# Designing a nanobody against an Acinetobacter AlpA protein

The target is an AlpA family phage regulatory protein from Acinetobacter.

Target sequence: MQQYYRMYDLATTAARSSRIYTTKDGKTRIIKGRPEHKGLLPMGESTIWEKVRSGEFPKPIRLSERVTVWRQEDIQNWIESKAKARN

Starting nanobody, numbered sequentially along the chain: EVQLLESGGGEVQPGGSLRLSCAASGFTFSDYVMSWYRQAPGKQREWVSTITRGGLTVYAESVKGRFTISRDNAKNTLYLQMSSLRAEDTAVYYCAADNDFDDDDDDDEDDDDLYWGQGTLVTVKP

All structures and binding outcomes here are computed predictions, and none has been measured.

## 1. What happens when the binder's Val58 changes to His and Phe101 to Glu?

Val58 in CDR2 rests against the target's Gln76, Ile79 and Glu80, and Phe101 in CDR3 against its Trp78, Ile79 and Lys82. This design is a far poorer predicted binder, so the starting nanobody remains the working design. No reliable complex emerges, perhaps because both changes bring polar groups to hydrophobic Ile79.

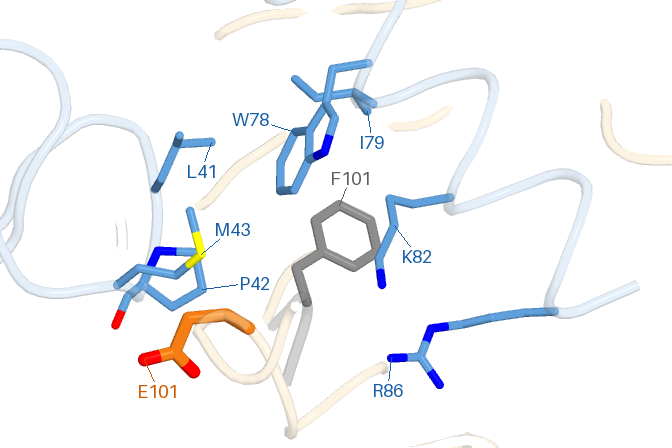
Phe101 to Glu, overlaid on the earlier pose near target Trp78, Ile79 and Lys82, with the old side chain gray, the new one orange and target residues blue. Only one of the repeated predictions is pictured each time, with dashes for its possible hydrogen bonds; some don't hold up in repeat predictions, and the text doesn't count them.

## 2. What does Phe101 to Asp do on its own?

This removes the ring lying against the target's Trp78, Ile79 and Lys82. The change is predicted to be deleterious and is dropped. Asp101 only grazes target Pro42, and CDR2 contacts rearrange, with binder Leu56 leaving Ile79. A short, charged side chain probably cannot cover this largely nonpolar patch.

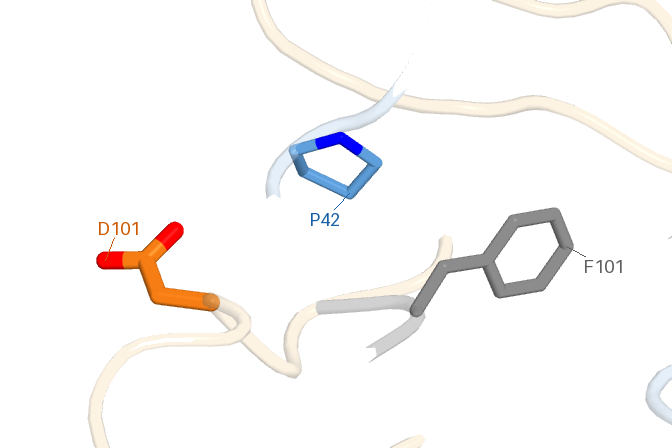
Phe101 to Asp near target Pro42, with the old binder overlaid on the new pose.

## 3. How does Arg53 to Met fare?

Arg53 in CDR2 touches the target's Leu41 and Pro42 and forms a salt bridge with its Glu36, but also sits near its positively charged Lys38. The result is a better predicted binder and becomes the working design.

Met53 keeps the Leu41 and Pro42 contacts and settles against Lys38, which gains a hydrogen bond to the backbone of binder Ser30. Relief of charge repulsion and added nonpolar contact seem to outweigh the lost salt bridge.

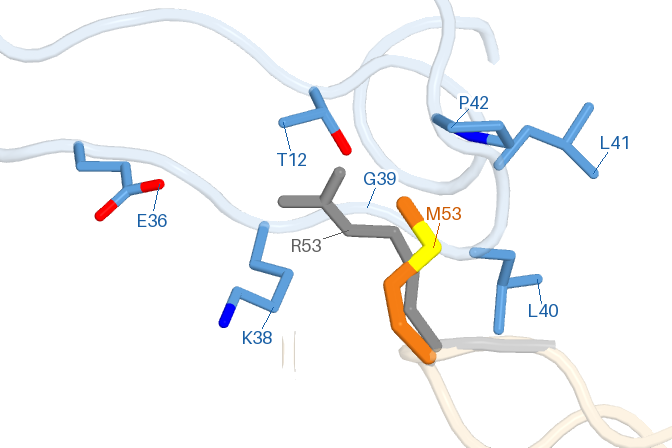
Arg53 to Met beside target Glu36, Lys38, Leu41 and Pro42.

## 4. What follows from Ser30 to Gln with Met53 to Phe?

Ser30 in CDR1 hydrogen-bonds to target Lys38, while Met53 meets the target's Lys38, Leu41 and Pro42. The pair is predicted to be deleterious and is not kept. Phe53 retains those neighbors and adds target Thr12, but Gln30 hardly reaches Lys38. The lost hydrogen bonds may be the cost, although the ring could also contribute.

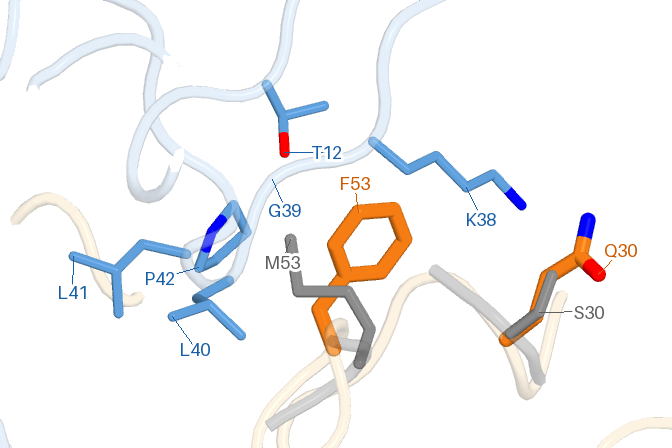
Met53 to Phe and Ser30 to Gln near target Thr12, Lys38, Leu41 and Pro42.

## 5. How do Thr50 to Val, Met53 to Trp and Phe101 to Glu combine?

Thr50 in CDR2 touches target Ile79, Met53 lies along the target loop from Lys38 to Pro42, and Phe101 covers the target's Trp78, Ile79 and Lys82. Together the changes give a far poorer predicted binder, which is set aside. It has no dependable placement on the target. Charge on the hydrophobic patch and bulk at the loop are both plausible causes.

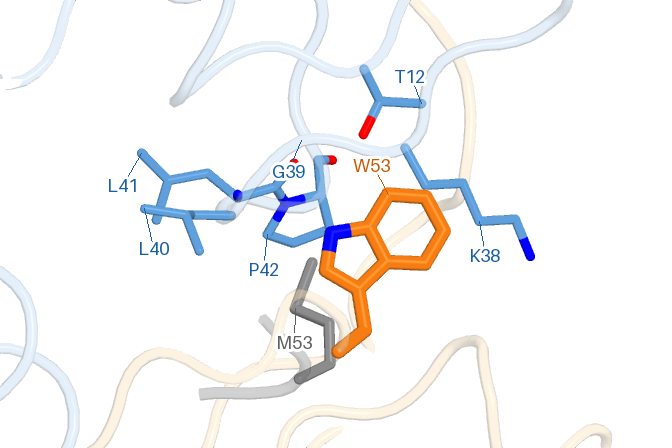
Met53 to Trp with target Lys38, Leu40, Leu41 and Pro42.

## 6. What comes of Val33 to Ile with Gly55 to Asp?

Val33 in CDR1 contacts target Pro42, whereas Gly55 in CDR2 has no consistent partner. These changes are predicted to be beneficial, and both enter the working design. Ile33 still meets Pro42, and Asp55 makes no lasting contact. Isoleucine might fit the proline ring more closely, but the contacts do not explain the gain.

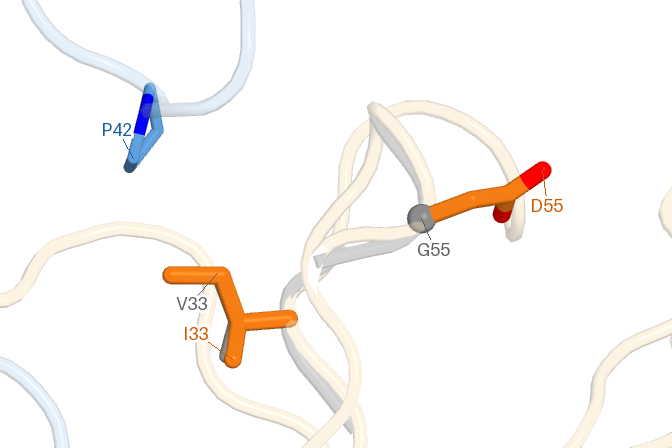
Val33 to Ile and Gly55 to Asp, shown with target Pro42.

## 7. What if Leu56 changes to Ala and Asp113 to Gln?

The binder's Leu56 in CDR2 sits among the target's Leu40, Gln72, Gln76 and Ile79, while Asp113 in CDR3 has no regular contact. A poorer predicted binder results, and neither change is kept.

Ala56 merely brushes Leu40 and Ile79, and Gln113 scarcely meets target Arg86, which loses its hydrogen bond to the backbone of binder Asp100. Alanine is probably too small to span the target's loop and helix, though its effect is not isolated.

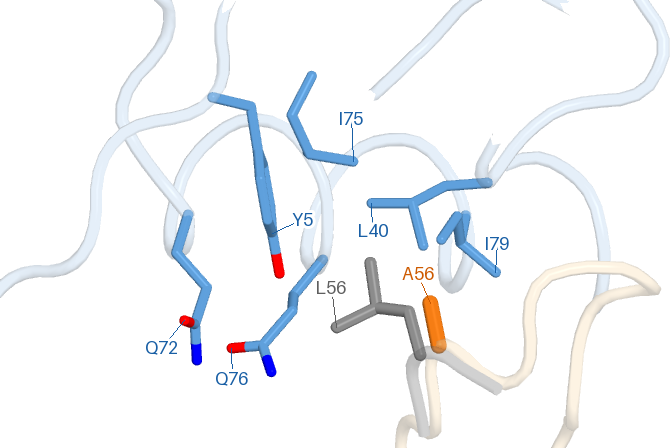
Leu56 to Ala among target Leu40, Gln72, Gln76 and Ile79.

## 8. What is the effect of Asp31 to Glu?

Asp31 in CDR1 forms a salt bridge with target Lys38 and lies near the like charge of target Glu36. The change is predicted to be neutral, and Asp31 stays. Glu31 remains near Glu36 but loses the salt bridge, suggesting that this charge pair contributes little.

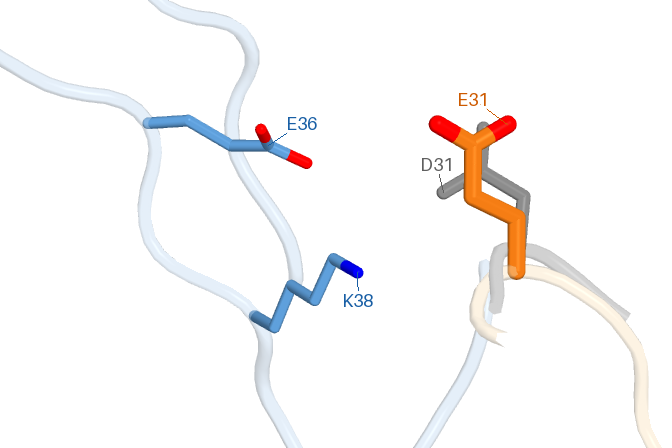
Asp31 to Glu beside target Glu36 and Lys38.

## 9. How does Phe101 to Glu behave alone?

Phe101 still lies against the target's Trp78, Ile79 and Lys82. Replacing it is predicted to be deleterious, so the working design stands. Glu101 only skims target Pro42, and the binder's framework Tyr37 loses packing against target Ala83 and Asn87. As with aspartate, an acid seems ill suited here, even with positive Lys82 nearby.

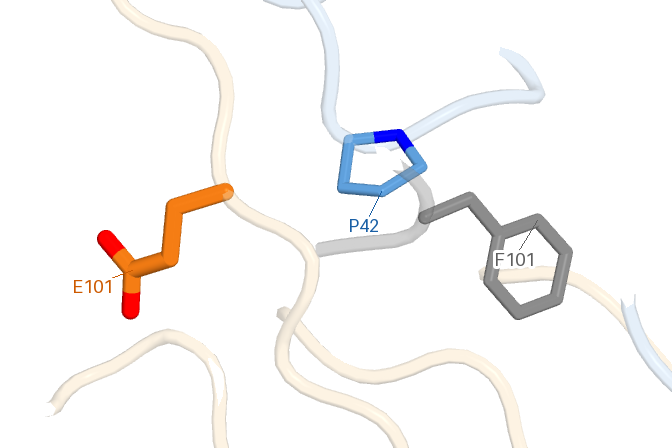
Phe101 to Glu near target Pro42, with the old binder overlaid on the new pose.

## 10. What do Thr57 to Trp, Phe101 to Ile and Leu114 to Phe do together?

Thr57 in CDR2 hydrogen-bonds through its backbone to target Gln76. In CDR3, Phe101 covers the target's Trp78, Ile79 and Lys82, and Leu114 touches its Arg86. This is a better predicted binder, and all three changes are carried forward.

Trp57 keeps the backbone bond, Phe114 stays against Arg86, and Ile101 holds the helix contacts while adding target Pro42. Target Leu40 trades its hydrogen bond with binder Thr52 for a backbone-to-backbone bond with binder Met53. A branched side chain may suit the junction of loop and helix, and aromatic rings often pair well with arginine, but no single change can be credited.

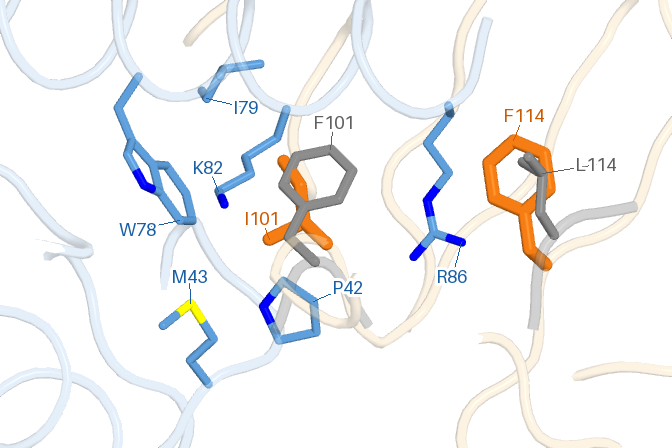
Phe101 to Ile and Leu114 to Phe near target Pro42, Trp78, Ile79, Lys82 and Arg86.

## 11. What about Thr50 to Gln, Tyr59 to His and Asp104 to Lys?

In CDR2, Thr50 contacts target Ile79 and Tyr59 lightly touches target Glu80. Asp104 in CDR3 forms a salt bridge with target Lys82. The combination is predicted to be strongly deleterious and is discarded. No bound arrangement can be trusted. Lys104 would turn attraction into repulsion, a plausible cause, though the other changes may matter too.

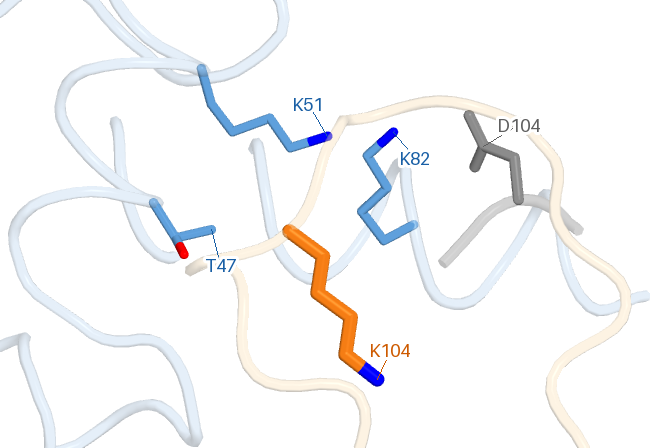
Asp104 to Lys, overlaid on the earlier pose near target Thr47, Lys51 and Lys82.

## 12. How does Ile33 to Leu turn out?

Ile33 leans on target Pro42. The swap is predicted to be neutral, so the working design keeps isoleucine. Leu33 makes the same contact, which suggests that either branching pattern fits.

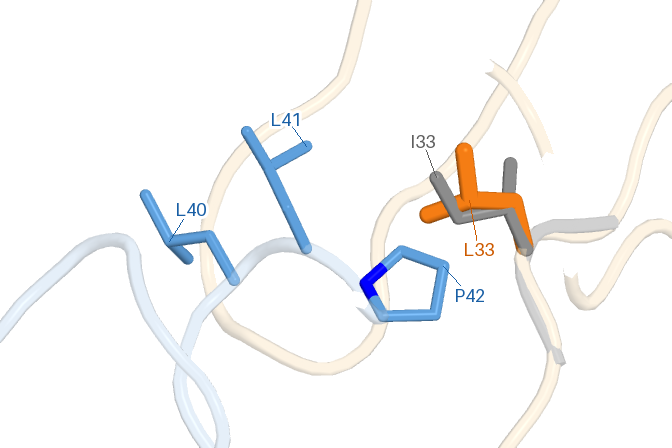
Ile33 to Leu beside target Leu40, Leu41 and Pro42.

## 13. What happens with Ser30 to Arg and Val58 to Trp?

Ser30 hydrogen-bonds to target Lys38, and Val58 fits against target Gln76 and Ile79. The design is a much poorer predicted binder and goes no further. Without a reliable complex, the reasons are tentative: arginine may repel Lys38, and tryptophan may be too large to sit against the helix.

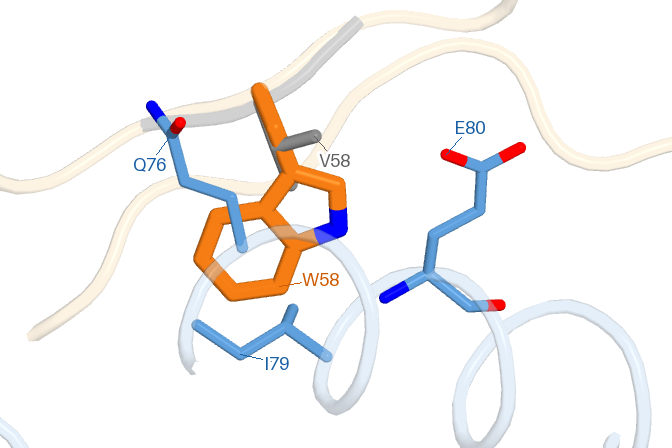
Val58 to Trp, overlaid on the earlier pose near target Gln76, Ile79 and Glu80.

## 14. Where do Thr52 to Ile, Met53 to Arg and Ile101 to Phe lead?

Thr52 in CDR2 touches target Leu40, and Met53 lies along the same loop, bonded to the Leu40 backbone. Ile101 contacts the target's Pro42, Trp78, Ile79 and Lys82. The set is predicted to be deleterious, leaving the working design unchanged.

Ile52 adds contact with Ile79, and Phe101 keeps isoleucine's partners. Arg53 hydrogen-bonds to target Thr12 and Gly39 but gives up the Leu40 bond and much of the loop packing, while binder Ser30 loses its bond to target Lys38. Arginine is the likeliest cause, in line with design 3.

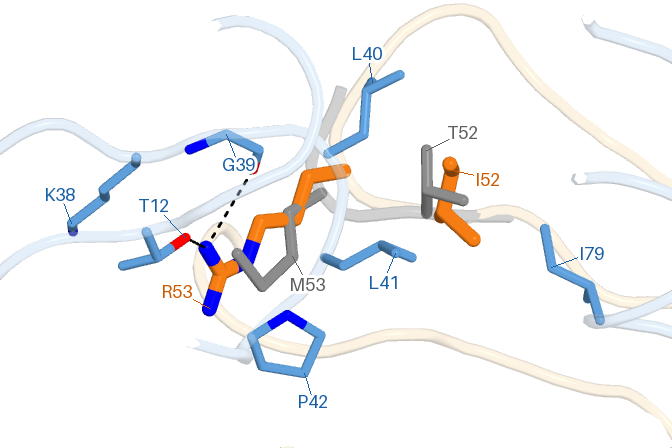
Met53 to Arg and Thr52 to Ile near target Thr12, Gly39, Leu40, Pro42 and Ile79.

## 15. How do Ile101 to Trp and Phe114 to His fare?

Ile101 spans the target's Pro42, Trp78, Ile79 and Lys82, and Phe114 rests on its Arg86. The pair is predicted to be neutral and is not adopted. Trp101 keeps the helix contacts and exchanges Pro42 for target Met43, while His114 remains against Arg86. Both sites appear to accept varied shapes, although opposing effects could be cancelling.

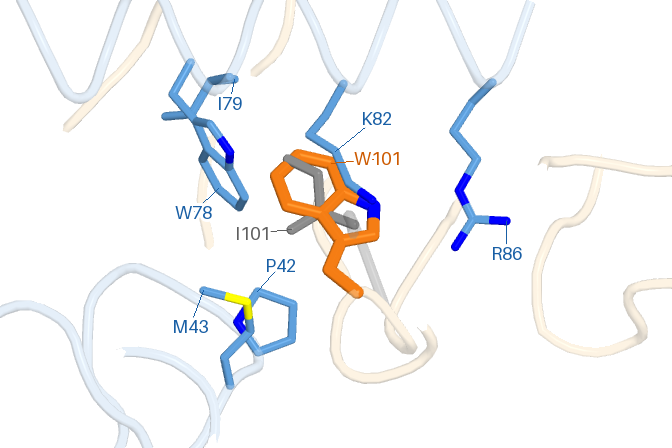
Ile101 to Trp among target Pro42, Met43, Trp78, Ile79 and Lys82.

## 16. What does Asp55 to Pro do?

In the working design, Asp55 makes only glancing contact with target Tyr5 and Leu40. Proline gives an equivalent predicted binder, and Asp55 is retained. Pro55 touches the same residues just as lightly, so the negative charge here is probably dispensable.

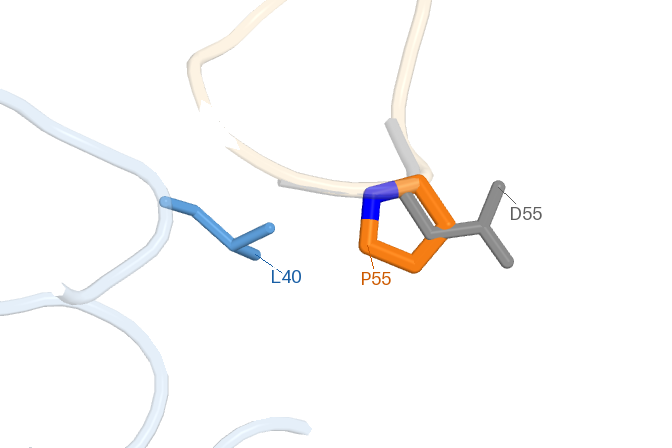
Asp55 to Pro near target Leu40.

## 17. What results from Ile33 to Trp with Leu56 to Met?

Ile33 meets target Pro42, and the binder's Leu56 nestles among the target's Tyr5, Leu40, Gln72, Ile75 and Gln76. These changes are predicted to be strongly deleterious, and neither is kept.

Trp33 additionally reaches target Trp78 and Ile79, and Met56 trades Gln72 for Ile79. However, binder Thr52 loses contact with Leu40, and binder Met53 loses both its backbone bond to Leu40 and its contact with target Lys38. The large ring may push CDR2 off the target loop, though Met56 could share responsibility.

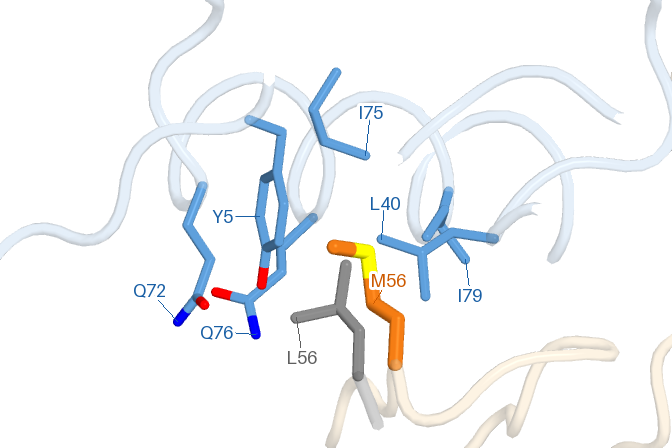
Leu56 to Met among target Tyr5, Leu40, Gln72, Ile75, Gln76 and Ile79.

## Which design comes out best?

Design 10 is the best overall, a far better predicted binder than the start, with a confidently modelled interface. It carries Val33 to Ile, Arg53 to Met, Gly55 to Asp, Thr57 to Trp, Phe101 to Ile and Leu114 to Phe.

Final sequence: EVQLLESGGGEVQPGGSLRLSCAASGFTFSDYIMSWYRQAPGKQREWVSTITMGDLWVYAESVKGRFTISRDNAKNTLYLQMSSLRAEDTAVYYCAADNDIDDDDDDDEDDDDFYWGQGTLVTVKP

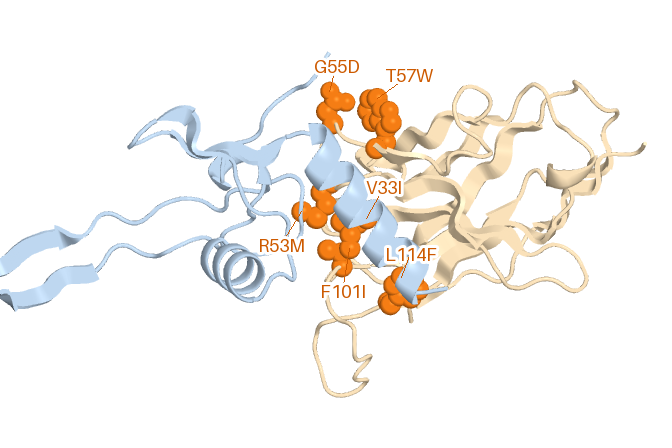
The final complex, with the target pale blue, the binder pale orange and side chains that differ from the start as orange spheres.

## What does this target want from a binder?

The predictions favor nonpolar coverage of two neighboring target surfaces: the loop from Lys38 to Pro42 and the helix around Trp78 and Ile79. The clearest evidence comes from single changes at binder positions 53 and 101. At 53, methionine is preferred to arginine, even at the cost of a salt bridge. Position 101 favors a hydrophobic side chain, with Phe, Ile and Trp all accommodated, whereas Asp and Glu are each predicted to be deleterious.

Evidence elsewhere comes mostly from combined changes and is less certain. In the binder, it favors Ile or Leu at 33, Leu at 56, and small residues at 30, 50 and 58 (Ser, Thr and Val). Around this core, binder Asp104 pairs with target Lys82, binder Asp98, Asp106 and Phe114 meet target Arg86, and the framework's Tyr37 and Trp47 hold the end of the target helix. Binder positions 31 and 55 tolerate the single changes tried.

The predictions argue against acids on the hydrophobic patch and, more tentatively, against positive charges beside target Lys38 or Lys82 and tryptophan at binder positions 33 or 58. They favor side chains that fit while preserving the hold of CDR2 on the target loop over those that simply reach more of the target.